Q: The target is the RNA polymerase sigma24 factor from Streptomyces, possibly just one domain of it: MEAERKGVPSDAELLDAVAEGDRDAFEELFRRFAPWLRGRLRQRCADHALVDEVVQDVFVEVWRRRERRGDRVGDVSGWLWRAGSHRLIDARRAHERRGRLLARLARLPGRHAASPEDQLMTELGDGALAAVEHLPADLRAVVRATTLEGLTVQETAERLNIPPGTVKSRASRARRLLRERLTS

The starting design is this minibinder: MTRAALIRRAINYFLAFWLIIDSGNPELQRRAYRLFLAARAEYRRAGGDPRYERRFDRMERQFRRALRR

The predicted pose of the binder on its target:
């Protein structure tokens, strides 16, 4: 592996600085690796918007868990690639489940029994509400604020003292997890 | 139906909307909205609680904002 030159931090030095809360190091880590990760993931998935979401999620996780990460990273690029690949698989499955959900919701024959959308929405909501309680705490907080409190992204960001981009990314991940439970 | 069950039903329809908000399918969004409004009206007839009415107002504003796009 190529070592970093004098005056340019190594990958390990950047990750260590990120673990200590260095925002400049995090920005450099993102700038160094995000284009590469995006390019590799695009070779496996033509949905560029989905790939961009996955890349963002990987780096949000790097920052969010910077102090609590238990593994030592000897190969930062390999680690990011594995994290991105895993998330891409999950994101694609969630996208497919979203499509199935939309297809079920779109089907509305003129039936005389209790409304099919009432039955579908009840099943969906009952499962989703229960599943919210099993979300990781940071995702659960965002879902509760946006759904139970009805807050916008901006209001949620203020309530939870987190950036609006973090609200959006956590909401997106929570939607994927909830959809997985509802379609399995 | 109990008031708690009506609250859960209204929240369930909002959750369904929230799950499909990025779908680009306005017909499904409108259907979720109509179902939410019906559940909310039923809750209100059951005696409503101002705290939940404020929450439902916020949810309804999110529906309307999304449906105007």
């Amino acid at each position: 592996m190529e070592a970093e030159r004098k005056g340019v931090p190594s990958d390990a030095e950047l990750l260590d600085a990120v673990a200590e809360g260095d925002r400049d190091a995090f920005e450099e880590l993102f700038r160094r690796f995000a284009p590469w990760l995006r390019g590799r993931l695009r070779q496996r998935c033509a949905d560029h918007a989905l790939v961009d979401e996955v890349v963002q999620d990987v780096f949000v996780e790097v920052w969010r868990r910077r102090e609590r990460r238990g593994d030592r990273v000897g190969d930062v690029s390999g680690w990011l690639w594995r994290a991105g690949s895993h998330r891409l698989i999950d994101a694609r499955r969630a996208h497919e489940r979203r499509g199935r959900l939309l297809a079920r919701l779109a089907r509305l024959p003129g039936r005389h029994a209790a409304s099919p959308e009432d039955q579908l929405m009840t099943e969906l909501g009952d499962g989703a509400l229960a599943a919210v309680e099993h979300l990781p705490a940071d995702l659960r907080a965002v879902v509760r604020a946006t759904t139970l409190e009805g807050l916008t992204v901006q209001e949620t960001a203020e309530r939870l003292n987190i950036p609006p981009g973090t609200v959006k990314s956590r909401a997106s991940r929570a939607r994927r997890l909830l959809r997985e439970r509802l379609t399995s | 139906m109990t008031r708690a069950a009506l609250i859960r039903r209204a929240i369930n329809y909002f959750l369904a909307f929230w799950l499909i908000i990025d779908s680009g399918n306005p017909e499904l969004q409108r259907r979720a909205y109509r179902l939410f409004l019906a559940a909310r009206a039923e809750y209100r007839r059951a005696g409503g609680d101002p705290r939940y009415e404020r929450r439902f107002d916020r949810m309804e504003r999110q529906f309307r904002r999304a449906l105007r796009r």

How does it sit on the target?

A: All structures and binding outcomes here are computed estimates, and none has been measured. The binder's first helix lies against target residues M121 to L129, T147, L148 and the helix bearing R175. Binder D22, in the following loop, pairs with target R179. The second helix reaches target E117, and the third meets target residues L148 to L151.

Q: In the first trial, would L15R... rather, L15→R + R55→A likely compromise the binder's hold?

A: Yes, the hold is predicted to weaken, and no reliable pose emerges. Binder L15 rests against target A128, L129 and T147, while binder R55 forms a salt bridge with target E149. The pair puts a charge in a largely nonpolar patch and removes an ion pair, and either could be responsible.

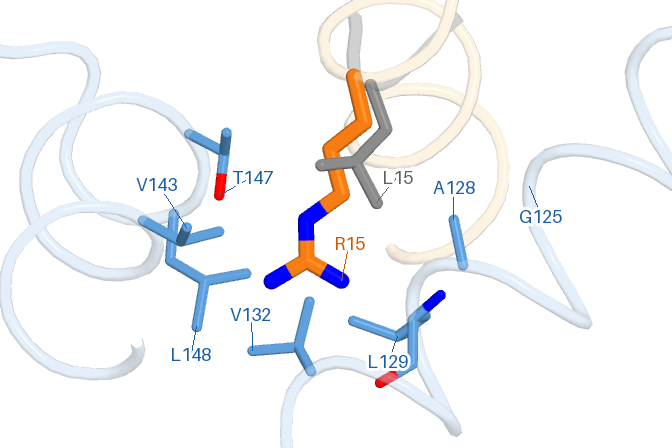
L15→R overlaid on the earlier pose near target A128, L129 and T147, with the old side chain gray, the new one orange and target residues blue. Dashes in these pictures mark polar contacts in a single prediction; the discussion ignores those that don't recur across predictions.

Q: Does F14→Y + M59→E hurt binding?

A: Yes, it is predicted to hurt. Binder F14 in the first helix touches target T147, and M59 in the third touches target L148. Both become more polar, which may suit these contacts poorly, but the variant's placement is too uncertain to say which matters.

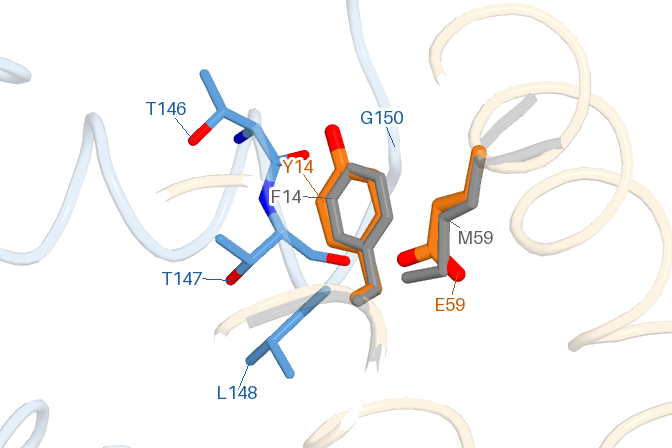
F14→Y + M59→E overlaid on the earlier pose beside target T147 and L148.

Q: How would you rate R55→Y?

A: Harmful, most likely, with no clear docking predicted. Tyrosine cannot keep this third-helix residue's salt bridge to target E149. Losing the positive charge is a plausible cause, and would also fit the earlier variant containing alanine here.

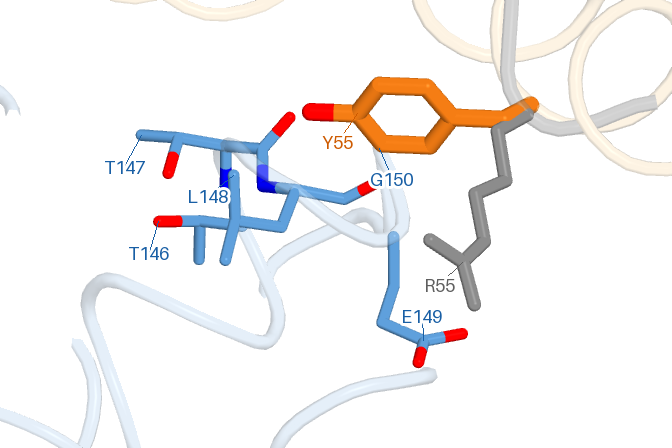
R55→Y overlaid on the earlier pose near target E149.

Q: Is L28→K an improvement over the running best, still the starting design?

A: No, it is a predicted step backward. Binder L28, in the second helix, only grazes target A106, and the lysine variant has no dependable pose. So faint a contact does not explain the loss.

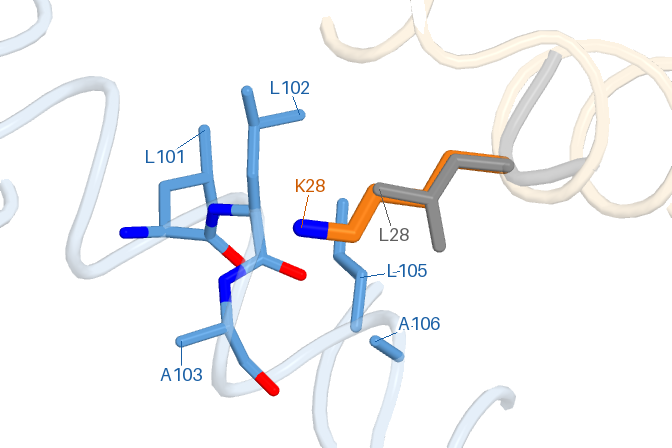
L28→K overlaid on the earlier pose near target L105 and A106.

Q: Would Q62→R loosen the binder's grip?

A: Unlikely; the grip is predicted to tighten. In the third helix, Q62 hydrogen-bonds to the backbone of target G150 and L151, whereas the longer arginine bonds to the backbone of target T146. Binder R58 also gains a bond to the backbone of target E149, while binder L19 loses contact with target L124. The new backbone bonds may account for the gain. This becomes the running best.

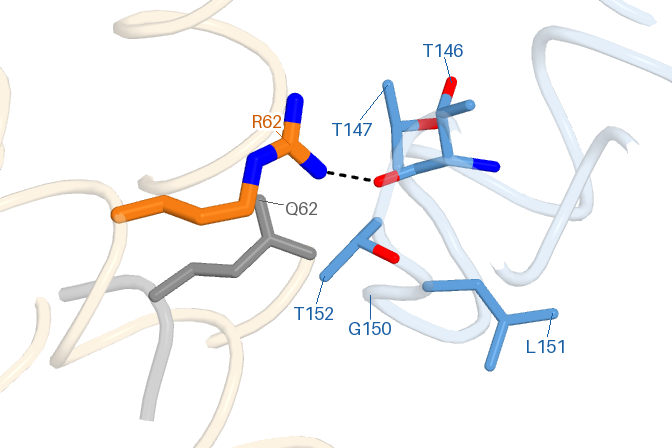
Q62→R with target T146, G150 and L151.

Q: Does I20→W impair binding?

A: Yes, according to the prediction, which finds no settled pose. Binder I20, late in the first helix, leans on target M121. Tryptophan is also hydrophobic, so its bulk or shape may be the difficulty.

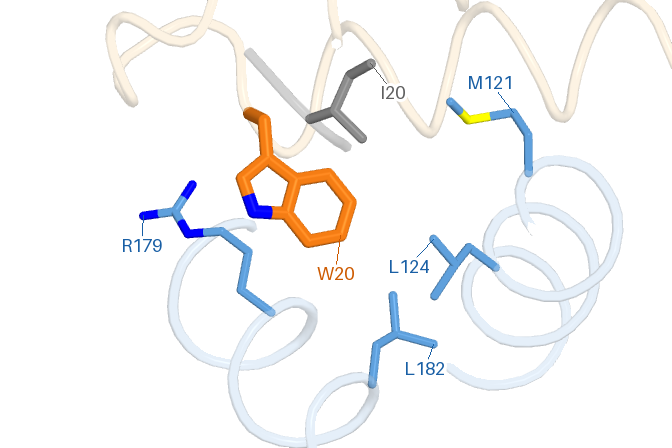
I20→W near target M121 and L124.

Q: What is your rating of A16→N + I20→K?

A: Probably harmful to predicted binding. Binder A16 sits against target M121 and L124, and I20 shares M121. An amide and a charge would face greasy side chains there, though the pose is uncertain and the two effects cannot be separated.

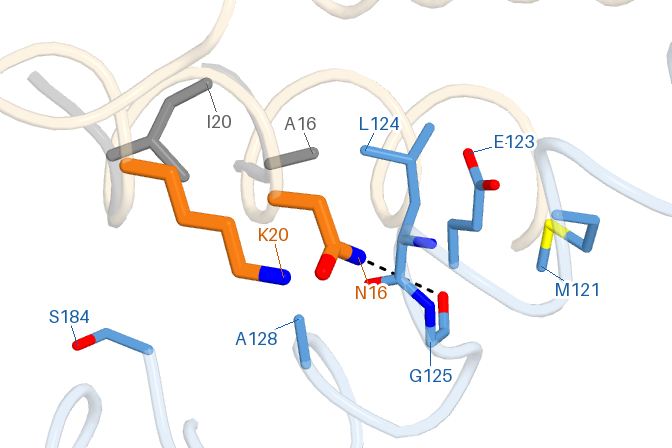
A16→N + I20→K near target M121 and L124.

Q: Does N12→Q improve on the running best?

A: No, it is predicted to be on par. In the first helix, both amides touch target G125 and L129 and hydrogen-bond to target D126. The longer glutamine adds packing against D126 to no evident benefit, so N12 stays.

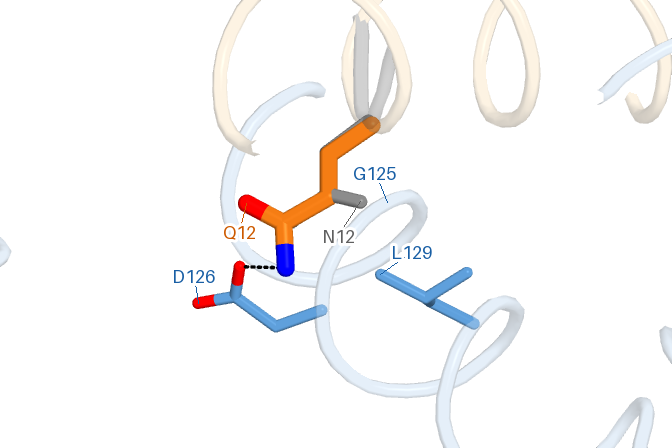
N12→Q with target G125, D126 and L129, the old binder overlaid on the new pose.

Q: Would N12→Q + W18→F + I20→V + L35→Q compromise the hold?

A: Yes, the predicted hold is far weaker, with no trustworthy pose. Binder W18 spans target V143, T147, A171 and R175, and I20 touches target M121; both get smaller. Binder L35, in the second helix against target D118 and M121, turns polar. Since N12→Q alone is neutral, lost packing among the other three is the likelier cause.

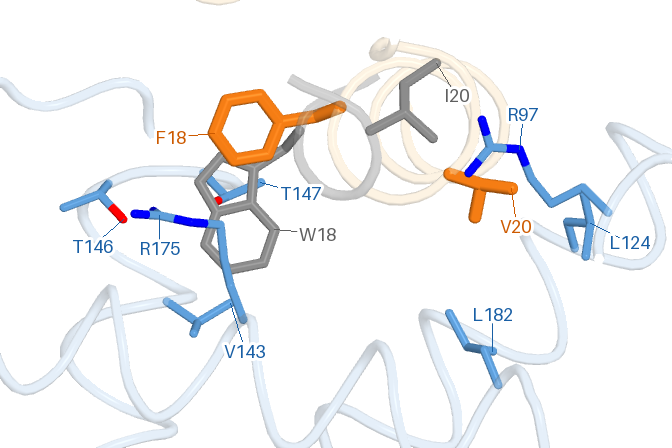
W18→F + I20→V among target L124, V143, T147 and R175.

Q: Is D22→W bad for binding?

A: Yes, predicted binding drops sharply, and the binder has no definite placement. The loop aspartate forms a salt bridge with target R179. A bulky, neutral ring cannot replace it, suggesting that charge pairing matters beside this arginine.

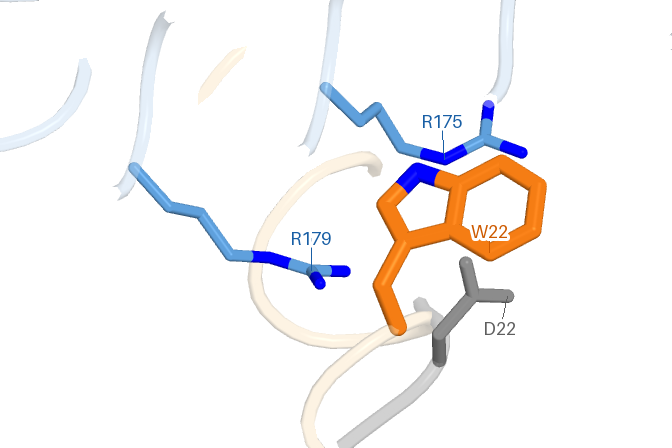
D22→W overlaid on the earlier pose beside target R175 and R179.

Q: How does L15→E rate?

A: Very harmful, most likely, with no convincing complex predicted. Glutamate replaces the leucine that nestles against target A128, L129 and T147. Burying a charge without a partner is costly, which could explain both this result and the earlier variant containing arginine here.

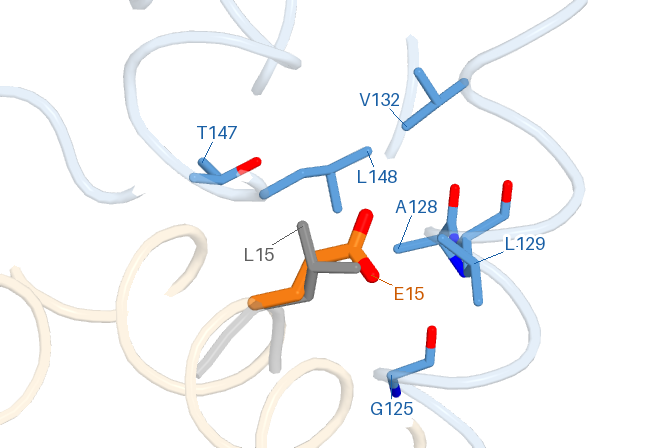
L15→E overlaid on the earlier pose among target A128, L129 and T147.

Q: Is M59→H + R62→Q an improvement over the running best?

A: Yes, a large predicted improvement. In the running best, binder M59 only brushes target T147, L148 and G150. Histidine lies against G150 and hydrogen-bonds to the T147 backbone. Binder position 62 trades its bond to target T146 for the original ones to G150 and L151, and binder L19 regains target L124.

With Q62 restored, only H59 differs from the starting design, so it earns the credit for the gain over that design. Its ring can donate a hydrogen bond to a backbone carbonyl, which methionine cannot, nor can the charged glutamate tried earlier. This is the new running best.

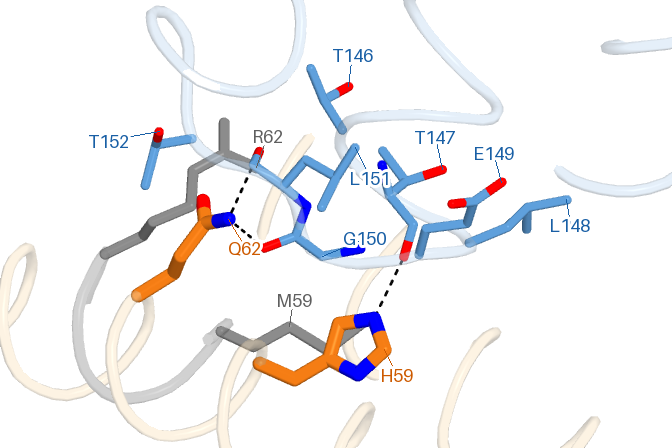
M59→H + R62→Q with target T146, T147, G150 and L151.

Q: Would N12→Q + A16→L + L19→D + I20→Y weaken the hold?

A: Yes, greatly in the prediction, which leaves the pose unresolved. Binder L19 touches target L124 and L178, and its backbone bonds to target R179. Aspartate would bring a charge against those leucines. The larger residues at 16, beside target L124, and at 20, only skimming target L101, L105 and M121, might add crowding. No single mutation can be blamed.

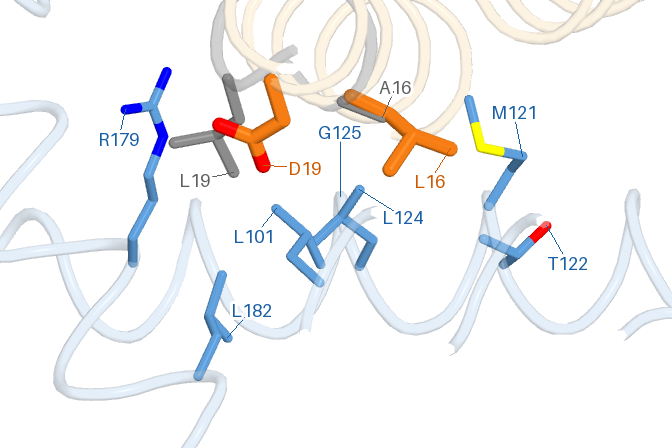
A16→L + L19→D overlaid on the earlier pose near target M121, L124 and R179.

Q: Does N12→Q + Y13→M + P26→R + R30→E hurt binding?

A: No, it is predicted to help. Binder Q12 keeps the bond to target D126 and adds packing there. M13 lies on target M121 and T122 as tyrosine does, but lacks its hydrogen bond to T122. Second-helix positions 26 and 30 make no lasting target contact before or after.

Elsewhere, binder R8, L15 and L19 gain contacts with target L129, A128 and R175 respectively, while binder L28 and L35 lose target L105 and M121. The first helix may seat better, but no one mutation is shown to be responsible. All four carry forward.

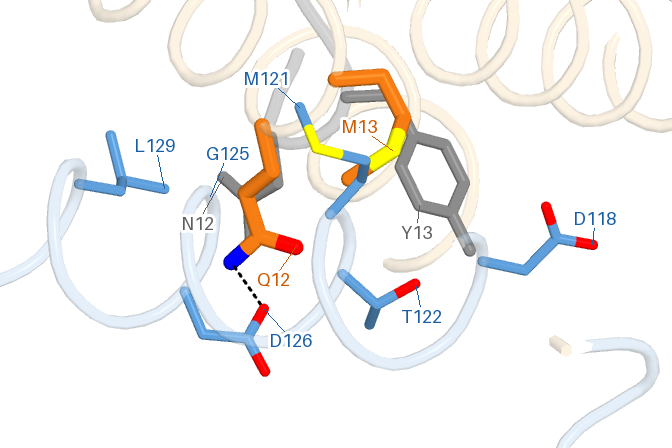
N12→Q + Y13→M with target M121, T122, D126 and L129.

Q: How would you rate I11→E + F14→I?

A: Strongly harmful to predicted binding. The new first-helix residues still touch target L148 and T147 respectively, and binder L15 and W18 even gain contacts. However, binder H59 loses its bond to the target T147 backbone, and binder L28 and R58 lose target L120 and L151. A charge against L148, or the missing aromatic ring, may unsettle the neighboring third helix. The running best stands.

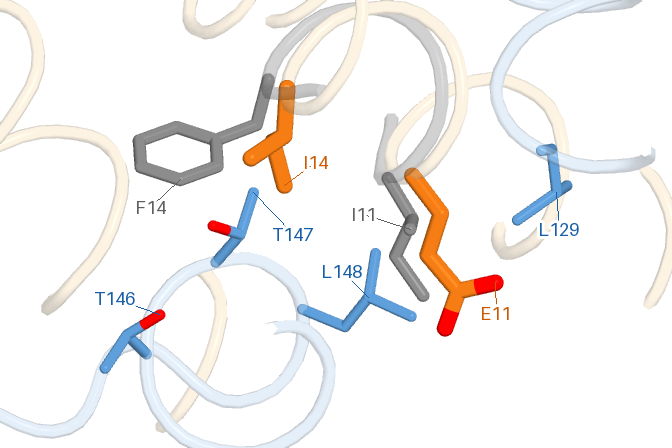
I11→E + F14→I beside target T147 and L148.

Q: Which design is best overall?

A: The one carrying N12→Q + Y13→M + P26→R + R30→E + M59→H. It is predicted to bind far better than the start, with a confidently modelled interface: MTRAALIRRAIQMFLAFWLIIDSGNRELQERAYRLFLAARAEYRRAGGDPRYERRFDRHERQFRRALRR

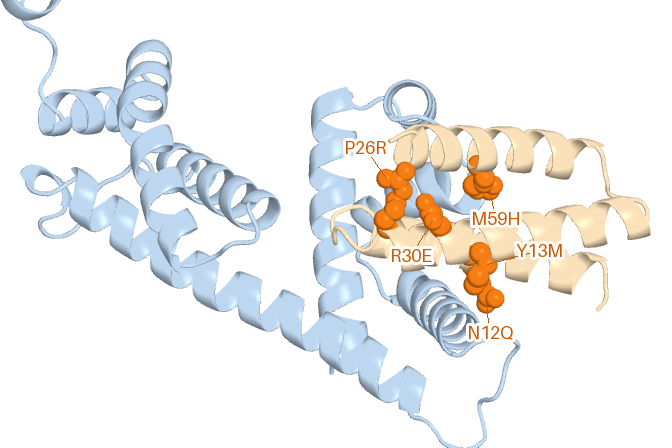
The whole final complex, with the target pale blue, the binder pale orange and side chains that differ from the start as orange spheres.

Q: What does this target want from a binder?

A: The predictions favor a hydrophobic first-helix face: I11 and F14 against target L148 and T147, L15 against target A128 and L129, W18 reaching target A171 and R175, and L19 against target L124 and L178. They favor keeping small A16 and aliphatic I20 beside target L124 and M121, and L28 in the second helix. Several of these preferences rest only on combined mutations.

Around that face, they favor matched polar groups: either amide at binder position 12 for target D126, D22 for target R179, and R55 near target E149, although the final model shows packing there without the salt bridge. Binder H59, with R58 and Q62, supplies hydrogen bonds to the target backbone from T147 to G150.

They disfavor charges on the hydrophobic face, especially at binder position 15, a bulky ring at 20, and aromatic replacements for D22 or R55.